The target is a phage baseplate plug family protein from Veillonella.

Target sequence: MYQIELADANDFVTKVTLDGDIYYLHFAWSGTMWTLDVRDSNNIDIVRGIAVRANYPLLLPYSRLLPLKGQLLVIINAKDLDITRSDFVEGRAKLVYMTAEEVEAIATSIS

Starting minibinder sequence: GYQLKLFLKKLKENEYVLIVVIKDDEGLQALFFIIDSKEKAEKIMKKLRKMYKSKSKKELIEFIKEELGDPSVFPLKKNQ

In silico complex, binder last:
Amino acid sequence: MYQIELADANDFVTKVTLDGDIYYLHFAWSGTMWTLDVRDSNNIDIVRGIAVRANYPLLLPYSRLLPLKGQLLVIINAKDLDITRSDFVEGRAKLVYMTAEEVEAIATSIS
Amino acid sequence: GYQLKLFLKKLKENEYVLIVVIKDDEGLQALFFIIDSKEKAEKIMKKLRKMYKSKSKKELIEFIKEELGDPSVFPLKKNQ
Repeated sequence: MYQIELADANDFVTKVTLDGDIYYLHFAWSGTMWTLDVRDSNNIDIVRGIAVRANYPLLLPYSRLLPLKGQLLVIINAKDLDITRSDFVEGRAKLVYMTAEEVEAIATSIS
Repeated sequence: GYQLKLFLKKLKENEYVLIVVIKDDEGLQALFFIIDSKEKAEKIMKKLRKMYKSKSKKELIEFIKEELGDPSVFPLKKNQ
């Protein structure tokens, strides 16, 4: 698994390599939450308007639209799971990508 | 009863993710925590393994919440 870093800005695009392929992630702070668009290697939108929330794999609802087989997770050790504008930059929240192999290893770890 | 499995993943120097996998009669779930030292993570893992032998799931989760805060929970079911 590896971390995706968010910039200290309300709107930005970051380049990532996921499953060996290049994607552009567009993050925007709406005033109440972070939103995410996933773009292909040509910076063209594949999926728009993903709500960045804890306790849910962010890409799972979009598995038919994305060739990605891993999962994108928000990890936060907080009593309320509402993600603030600064939680990623301040390190209270982490955005991580888990490969499909990692997800499978965890899912099958208890038979 | 319940079953327990633990994973420790390194993100970078002094940043780790502890993964606590719990299976009971309601299903399988994974709890994810950010921990800022390997030594702290290993100490917590050792305590959790000891508690697994003698404590309920509720008691184990209460210990985790006191030490690490509320978990990020991830349902790991692929198919029904």

All structures here are modeled, so every effect on binding is a prediction rather than a measurement.

The first candidate changes binder Leu4 to Phe, at a first-strand position that only grazes target Ile110. The predicted verdict is essentially unchanged binding, and the starting design remains the baseline. The ring reaches Ile110 just as lightly, which suggests that extra bulk here finds little surface to cover.

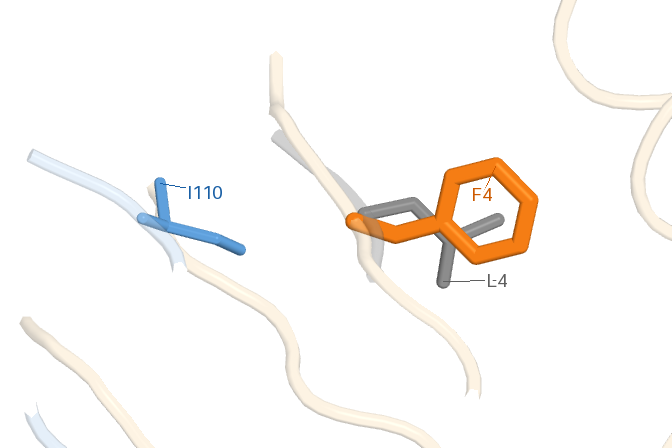
Leu4 to Phe beside target Ile110, with the old side chain in gray, the new one in orange and target residues in blue. Dashes in these pictures mark polar contacts in a single prediction; the text counts only contacts that most of the models share.

The next candidate changes Asp70 to Phe in a binder loop resting against target Ala78 and Lys79. Computationally, it binds comparably to the baseline and is set aside. Phe70 keeps the same partners, so this contact apparently does not need a negative charge.

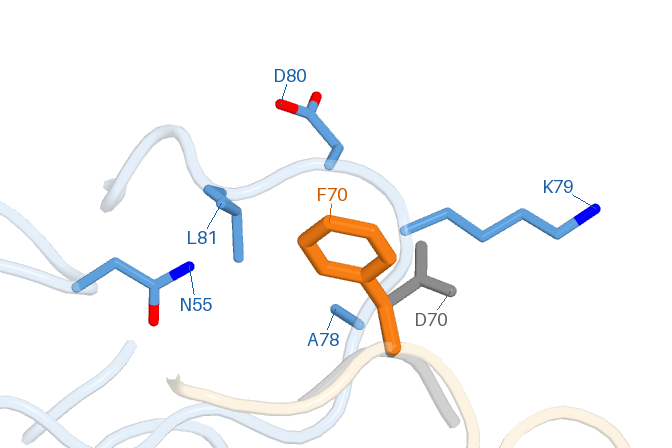
Asp70 to Phe, with target Asn55, Ala78, Lys79, Asp80 and Leu81.

Another candidate combines Lys10 to Met, Asp70 to Glu and Ser72 to Trp. Lys10 brushes target Met1, Asp70 meets target Ala78 and Lys79, and Ser72 touches target Ile75 while hydrogen bonding to the target's Ile76 backbone. The modeled effect on binding is neutral, leaving the baseline in place. Met10 and Glu70 make little contact, and Trp72 trades the serine's interactions for target Asn55. Gains and losses may cancel, as a salt bridge forms between binder Lys77 and target Glu104 while that between binder Lys12 and target Glu5 disappears.

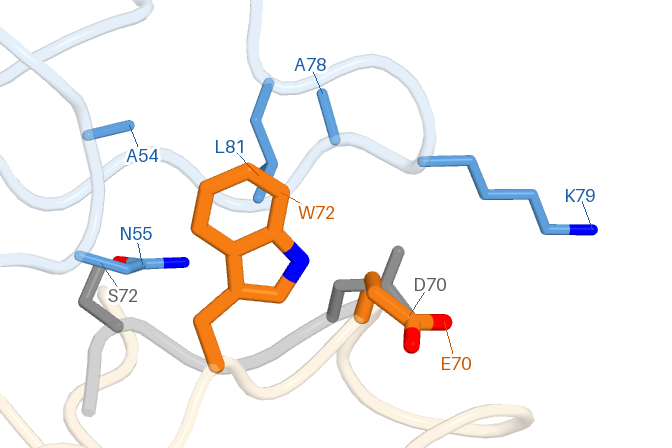
Ser72 to Trp and Asp70 to Glu near target Asn55, Ala78 and Lys79, with the old binder superimposed on the new pose.

Lys10 to Asp, Lys12 to Val and Val21 to Ala are tested together. Lys10 skims target Met1, Lys12 pairs with target Glu5 but sits near the like-charged target Lys94, and Val21 contacts target Ile110. This binder should bind about as avidly as the baseline and is not kept. All three new residues touch the target only lightly. Removing Lys12 may relieve repulsion even as it costs a salt bridge, and binder Leu28 may compensate for Ala21 by meeting target Ala107 and Ile110.

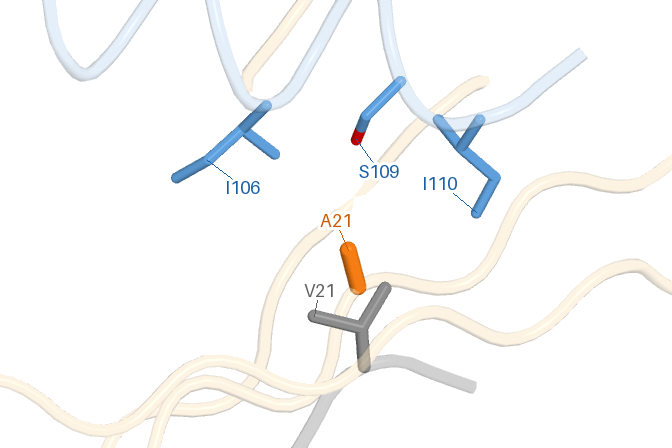
Val21 to Ala, with target Ile106, Ser109 and Ile110.

Ile34 to Leu alters a third-strand binder residue that lies against target Ile75, Ala93 and Lys94, with a backbone hydrogen bond to target Asn77. In the model, the replacement seems to help binding, and it enters the baseline. Leu34 keeps all these interactions, and the backbone of binder Leu68 gains a hydrogen bond to Asn77. Moving the side-chain branch outward probably lets the same hydrophobic volume fit better.

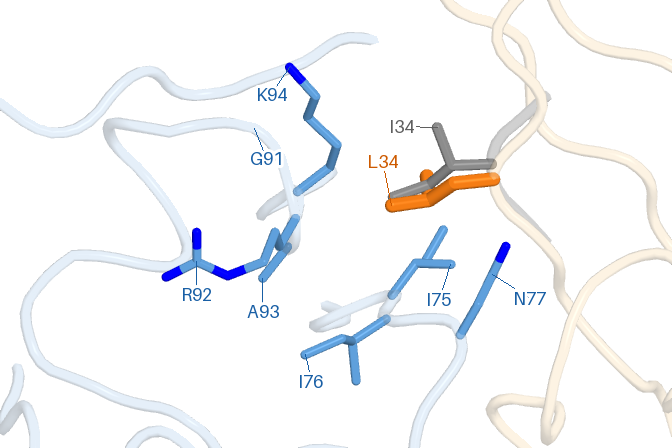
Ile34 to Leu, with target Ile75, Asn77, Ala93 and Lys94.

The following candidate carries Leu34 to Asn, Pro71 to Val and Val73 to Thr. Leu34 occupies the site just described, Pro71 grazes target Asn55 and Ile76, and the Val73 backbone hydrogen bonds to Asn55. The predicted verdict is sharply reduced binding, and the candidate is dropped. Asn34 loses Ile75 and Ala93, Val71 has no lasting contact, and the hydrogen bonds from binder positions 68 and 73 vanish. A polar amide plausibly suits the nonpolar site at 34 poorly, though the other replacements may contribute.

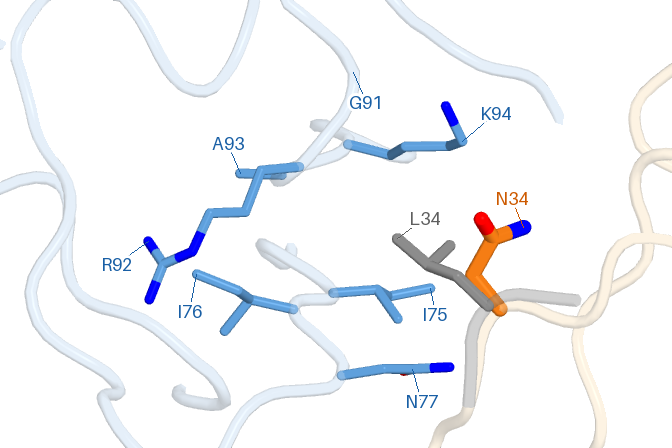
Leu34 to Asn, with target Ile75, Asn77, Ala93 and Lys94.

Lys5 to Arg, Leu11 to Phe and Lys12 to His all fall on the binder's first strand. Lys5 meets target Ser109 and Ile110, Leu11 covers target Met1, Lys94 and Val96, and Lys12 pairs with target Glu5. Computationally, this binder compares unfavorably with the baseline, which stands. Arg5 adds a hydrogen bond to the Ser109 backbone and Phe11 adds target Gln3, but His12 loses the salt bridge. Binder Val17 also leaves Met1, and binder Lys9 loses a salt bridge to target Glu102, perhaps because the larger ring disturbs its surroundings.

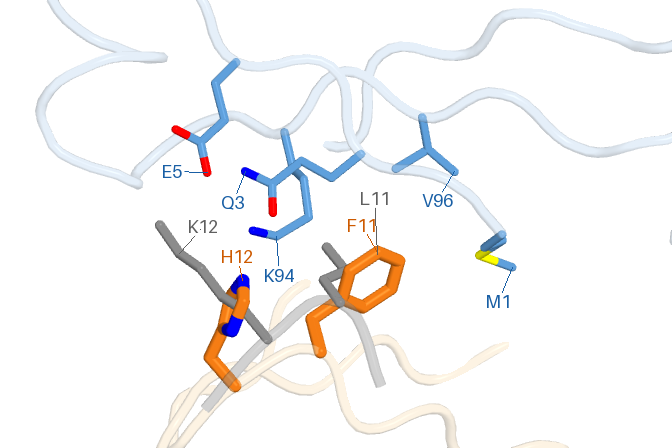
Leu11 to Phe and Lys12 to His, with target Met1, Gln3, Glu5, Lys94 and Val96.

The next candidate introduces Glu15 to Asp, Asp70 to Tyr and Leu76 to Ile. Glu15 forms a salt bridge with target Lys94, Asp70 contacts target Ala78 and Lys79 with a backbone hydrogen bond to Ala78, and Leu76 touches target Ile106. The modeled effect on binding is positive, and all three replacements join the baseline. Asp15 and Tyr70 preserve their predecessors' interactions, while binder Ile76 also reaches target Ala107. A shorter acid or a closer fit against the target helix could help, but neither is tested alone.

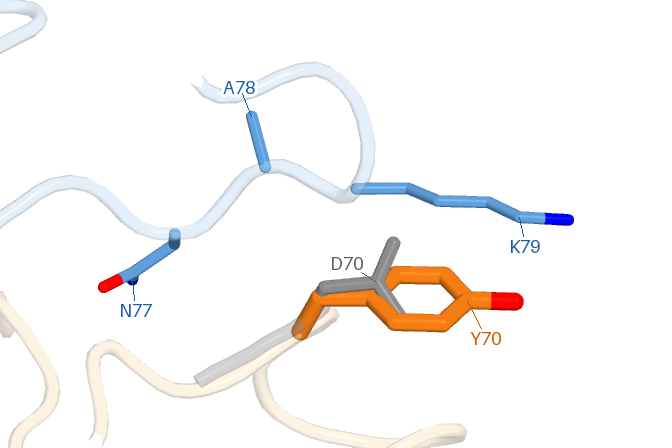
Asp70 to Tyr, with target Asn77, Ala78 and Lys79.

Leu11 to Met, Phe32 to Val and Leu68 to Gln come next. Leu11 now spans target Met1, Tyr2, Gln3, Lys94 and Val96, Phe32 covers target Met1, Leu73, Ile75 and Met98, and the Leu68 backbone bonds to target Asn77. This binder should bind far less avidly than the baseline and is discarded. Met11 loses Lys94, Val32 retains only Ile75, and Gln68 loses the hydrogen bond. Valine is probably too small for the hydrophobic patch under the ring, although its share of the loss is uncertain.

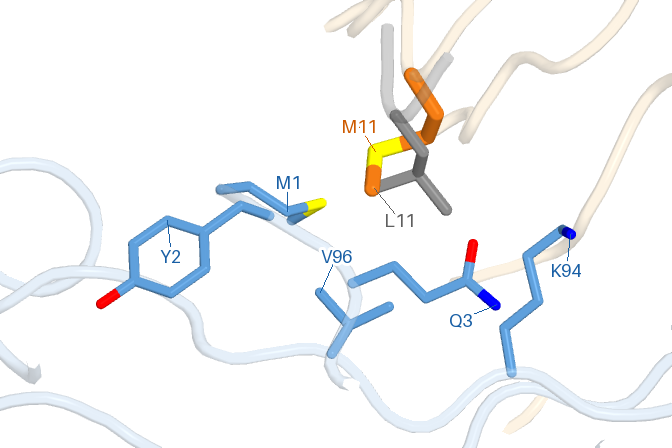
Leu11 to Met, with target Met1, Tyr2, Gln3, Lys94 and Val96.

Lys5 to Arg is then tested alone, where the binder meets target Ser109 and Ile110. In the model it seems binding-neutral and is not adopted. Arg5 again bonds to the Ser109 backbone, while binder Val21 loses Ile110. The earlier decline with Arg5 therefore more likely arose at position 11 or 12.

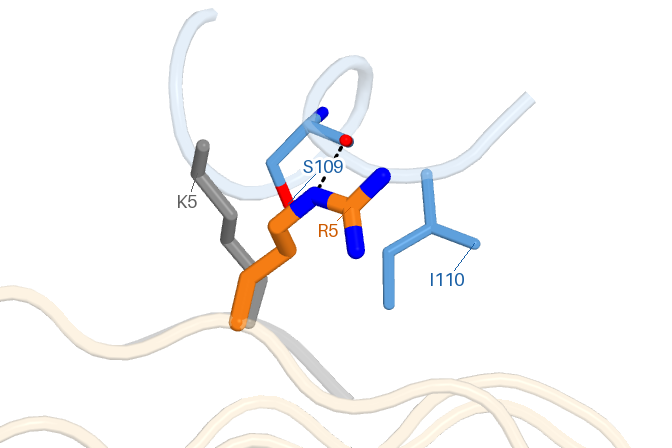
Lys5 to Arg, with target Ser109 and Ile110.

Another candidate combines Phe7 to Ala, Leu11 to Met and Phe32 to Leu. Phe7 rests on target Ile106 and Ser109, Leu11 bridges the target's N-terminus to its Lys94 and Val96, and Phe32 covers the patch around target Leu73 and Met98. The predicted verdict is greatly reduced binding, so the baseline holds. Ala7 loses steady contact, Met11 keeps only target Met1, and Leu32 keeps only target Ile75. Less buried hydrophobic surface is the likely cause.

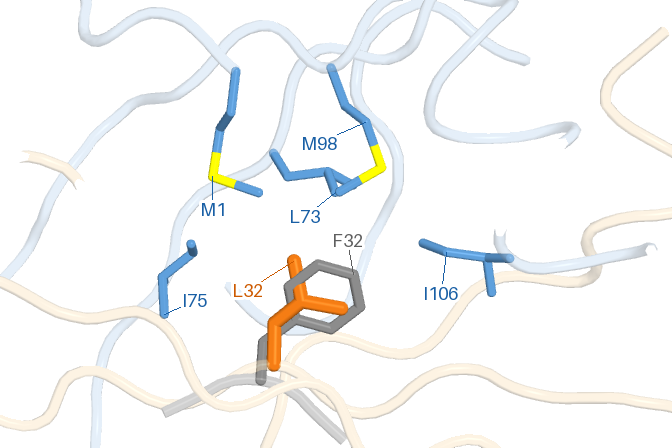
Phe32 to Leu, with target Met1, Leu73, Ile75, Met98 and Ile106.

Leu4 to Val, Leu11 to Gln and Val73 to Gln follow. Leu4 skims target Ile110, Leu11 sits between the target's N-terminus and its Val96, and the Val73 backbone bonds to target Asn55. Computationally, this binder compares very unfavorably with the baseline and is dropped. Val4 and Gln73 behave like their predecessors, but Gln11 retains only target Met1. This points to the polar residue at 11, although binder Phe7 also loses target Ile106 and binder Phe74 loses target Pro57.

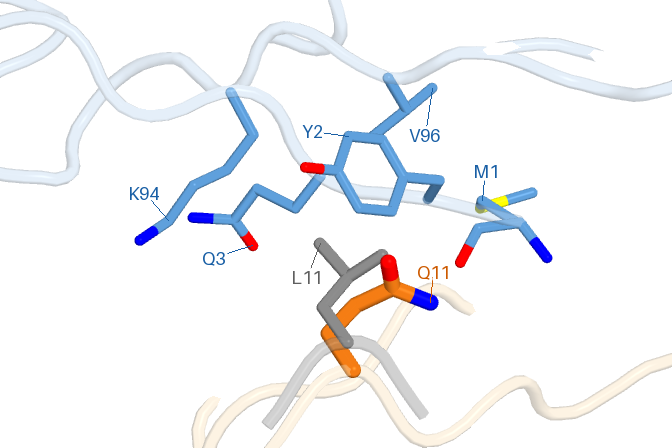
Leu11 to Gln, with target Met1, Tyr2, Gln3, Lys94 and Val96.

The next candidate carries Lys9 to Ser, Leu34 to Phe and Tyr70 to Gln. Lys9 touches target Met1 and pairs with target Glu102, Leu34 contacts target Ile75, Ala93 and Lys94, and Tyr70 bonds to the target's Ala78 backbone. The modeled effect on binding is negative, and nothing is carried forward. Ser9 loses the salt bridge, Phe34 exchanges Ala93 for target Ile76, Asn77 and Arg92, and Gln70 shifts toward target Leu81. The backbone bonds from binder positions 68 and 70 both disappear, possibly because the larger ring at 34 crowds this region.

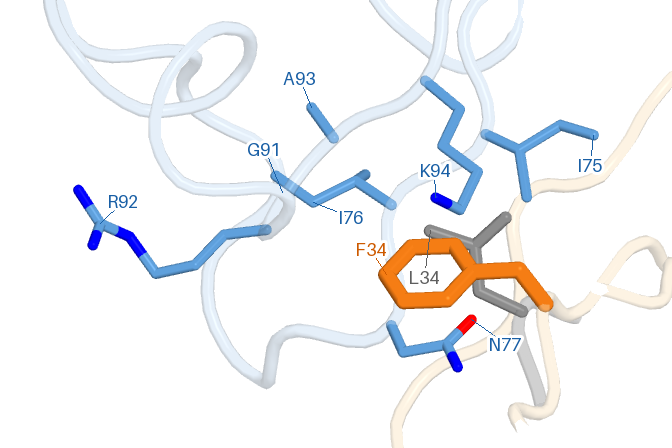
Leu34 to Phe, with target Ile75, Ile76, Asn77, Arg92, Ala93 and Lys94.

Phe7 to Trp, Ala30 to Thr and Tyr70 to Ala are made together. Phe7 meets target Ile106 and Ser109, Ala30 grazes Ile106, and Tyr70 lies along target Ala78 and Lys79. This binder should bind about as avidly as the baseline, which is retained. Trp7 covers target Ala105 and Ile106, Thr30 remains peripheral, and Ala70 preserves the tyrosine's contacts and backbone bond. Position 70 thus appears to work largely through its main chain.

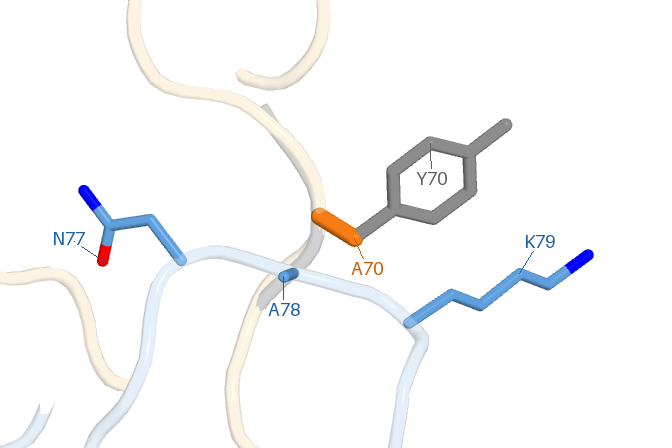
Tyr70 to Ala, with target Asn77, Ala78 and Lys79.

Leu68 to Arg changes a residue in the binder's second helix whose backbone bonds to target Asn77. In the model, it seems to hurt binding and is not kept. Arg68 only brushes Asn77 and target Ala78, and binder Ser72 loses target Ile75. Glutamine at 68 accompanied the same losses, suggesting that leucine helps hold this stretch of backbone in position.

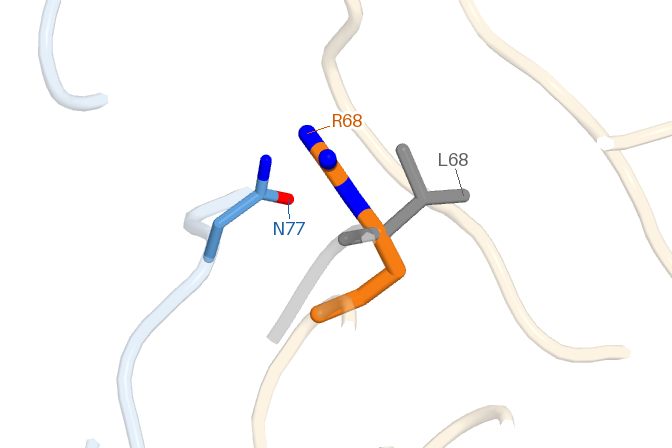
Leu68 to Arg, with target Asn77.

Another candidate introduces Lys5 to Glu, Tyr52 to Ser and Ile64 to Leu. Lys5 touches target Ser109 and Ile110, whereas the other two sit in binder helices without lasting target contact. The predicted verdict is improved binding, and this candidate becomes the baseline. Binder Glu5 keeps the same partners, and Ser52 and Leu64 stay off the interface. Binder Leu28 gains target Ala107, and Tyr70 adds a backbone bond to target Asn77. The replaced residues' own contacts do not explain the gain.

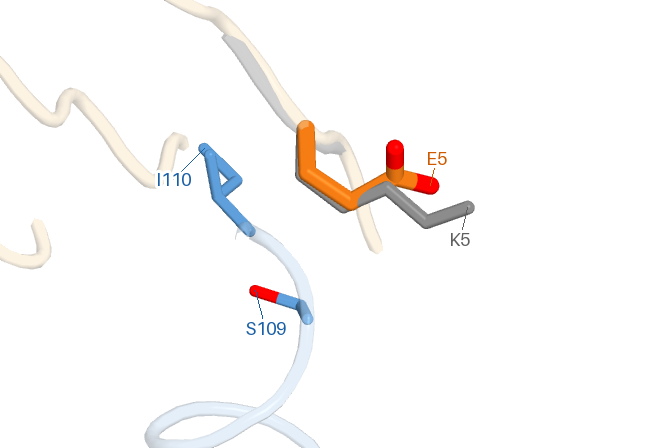
Lys5 to Glu, with target Ser109 and Ile110.

Phe7 to Leu, Leu34 to Met and Phe74 to Leu are tested together. Phe7 rests on target Ile106 and Ser109, Leu34 on target Ile75, Ala93 and Lys94, and Phe74 on target Asn55, Tyr56, Pro57 and Leu73. Computationally, this binder fares far worse than the baseline and is discarded. Leu7 only skims Ile106, and Leu74 keeps Leu73 but trades its other partners for target Val103. Met34 preserves the leucine's contacts and adds target Arg92, so the missing rings are the likelier cause.

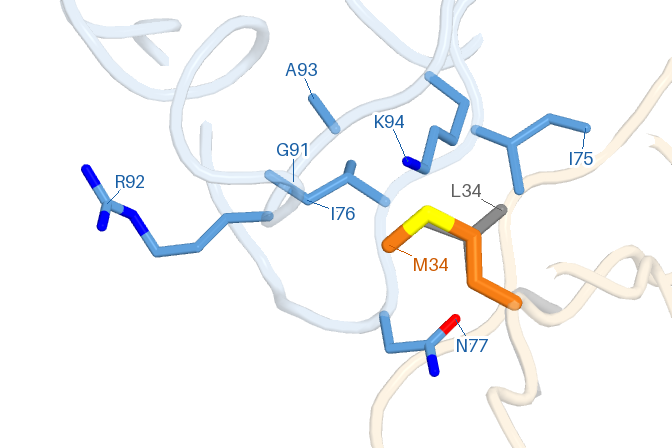
Leu34 to Met, with target Ile75, Asn77, Arg92, Ala93 and Lys94.

The best design carries Lys5 to Glu, Glu15 to Asp, Ile34 to Leu, Tyr52 to Ser, Ile64 to Leu, Asp70 to Tyr and Leu76 to Ile. It is predicted to bind far better than the starting design, with a confidently modeled interface.

Final sequence: GYQLELFLKKLKENDYVLIVVIKDDEGLQALFFLIDSKEKAEKIMKKLRKMSKSKSKKELIEFLKEELGYPSVFPIKKNQ

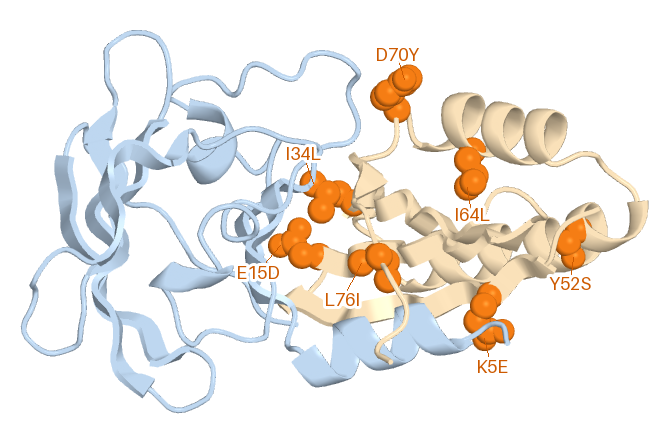
The final complex, with the target in pale blue, the binder in pale orange and side chains that differ from the start as orange spheres.

For this target, the predictions favor well-fitted hydrophobic side chains supported by backbone hydrogen bonds. Aromatic rings suit binder position 7 against target Ile106, position 32 over target Leu73, Ile75 and Met98, and position 74 beside target Tyr56 and Pro57. Leucine suits position 11 between target Met1 and Val96, position 34 against target Ile75 and Ala93, and position 68 near target Asn77. Binder Ile76 covers target Ile106 and Ala107, while Lys9 and Asp15 complement target Glu102 and Lys94. Binder positions 4, 5 and 70 appear more tolerant, provided that 70 keeps its backbone bond to target Ala78.

The predictions argue against shrinking the aromatic residues, placing polar or bulkier side chains at 11 or 34, and putting long polar ones at 68. Only the preference for leucine over isoleucine at 34 and over arginine at 68 is isolated by single replacements, so the other favored choices are less certain.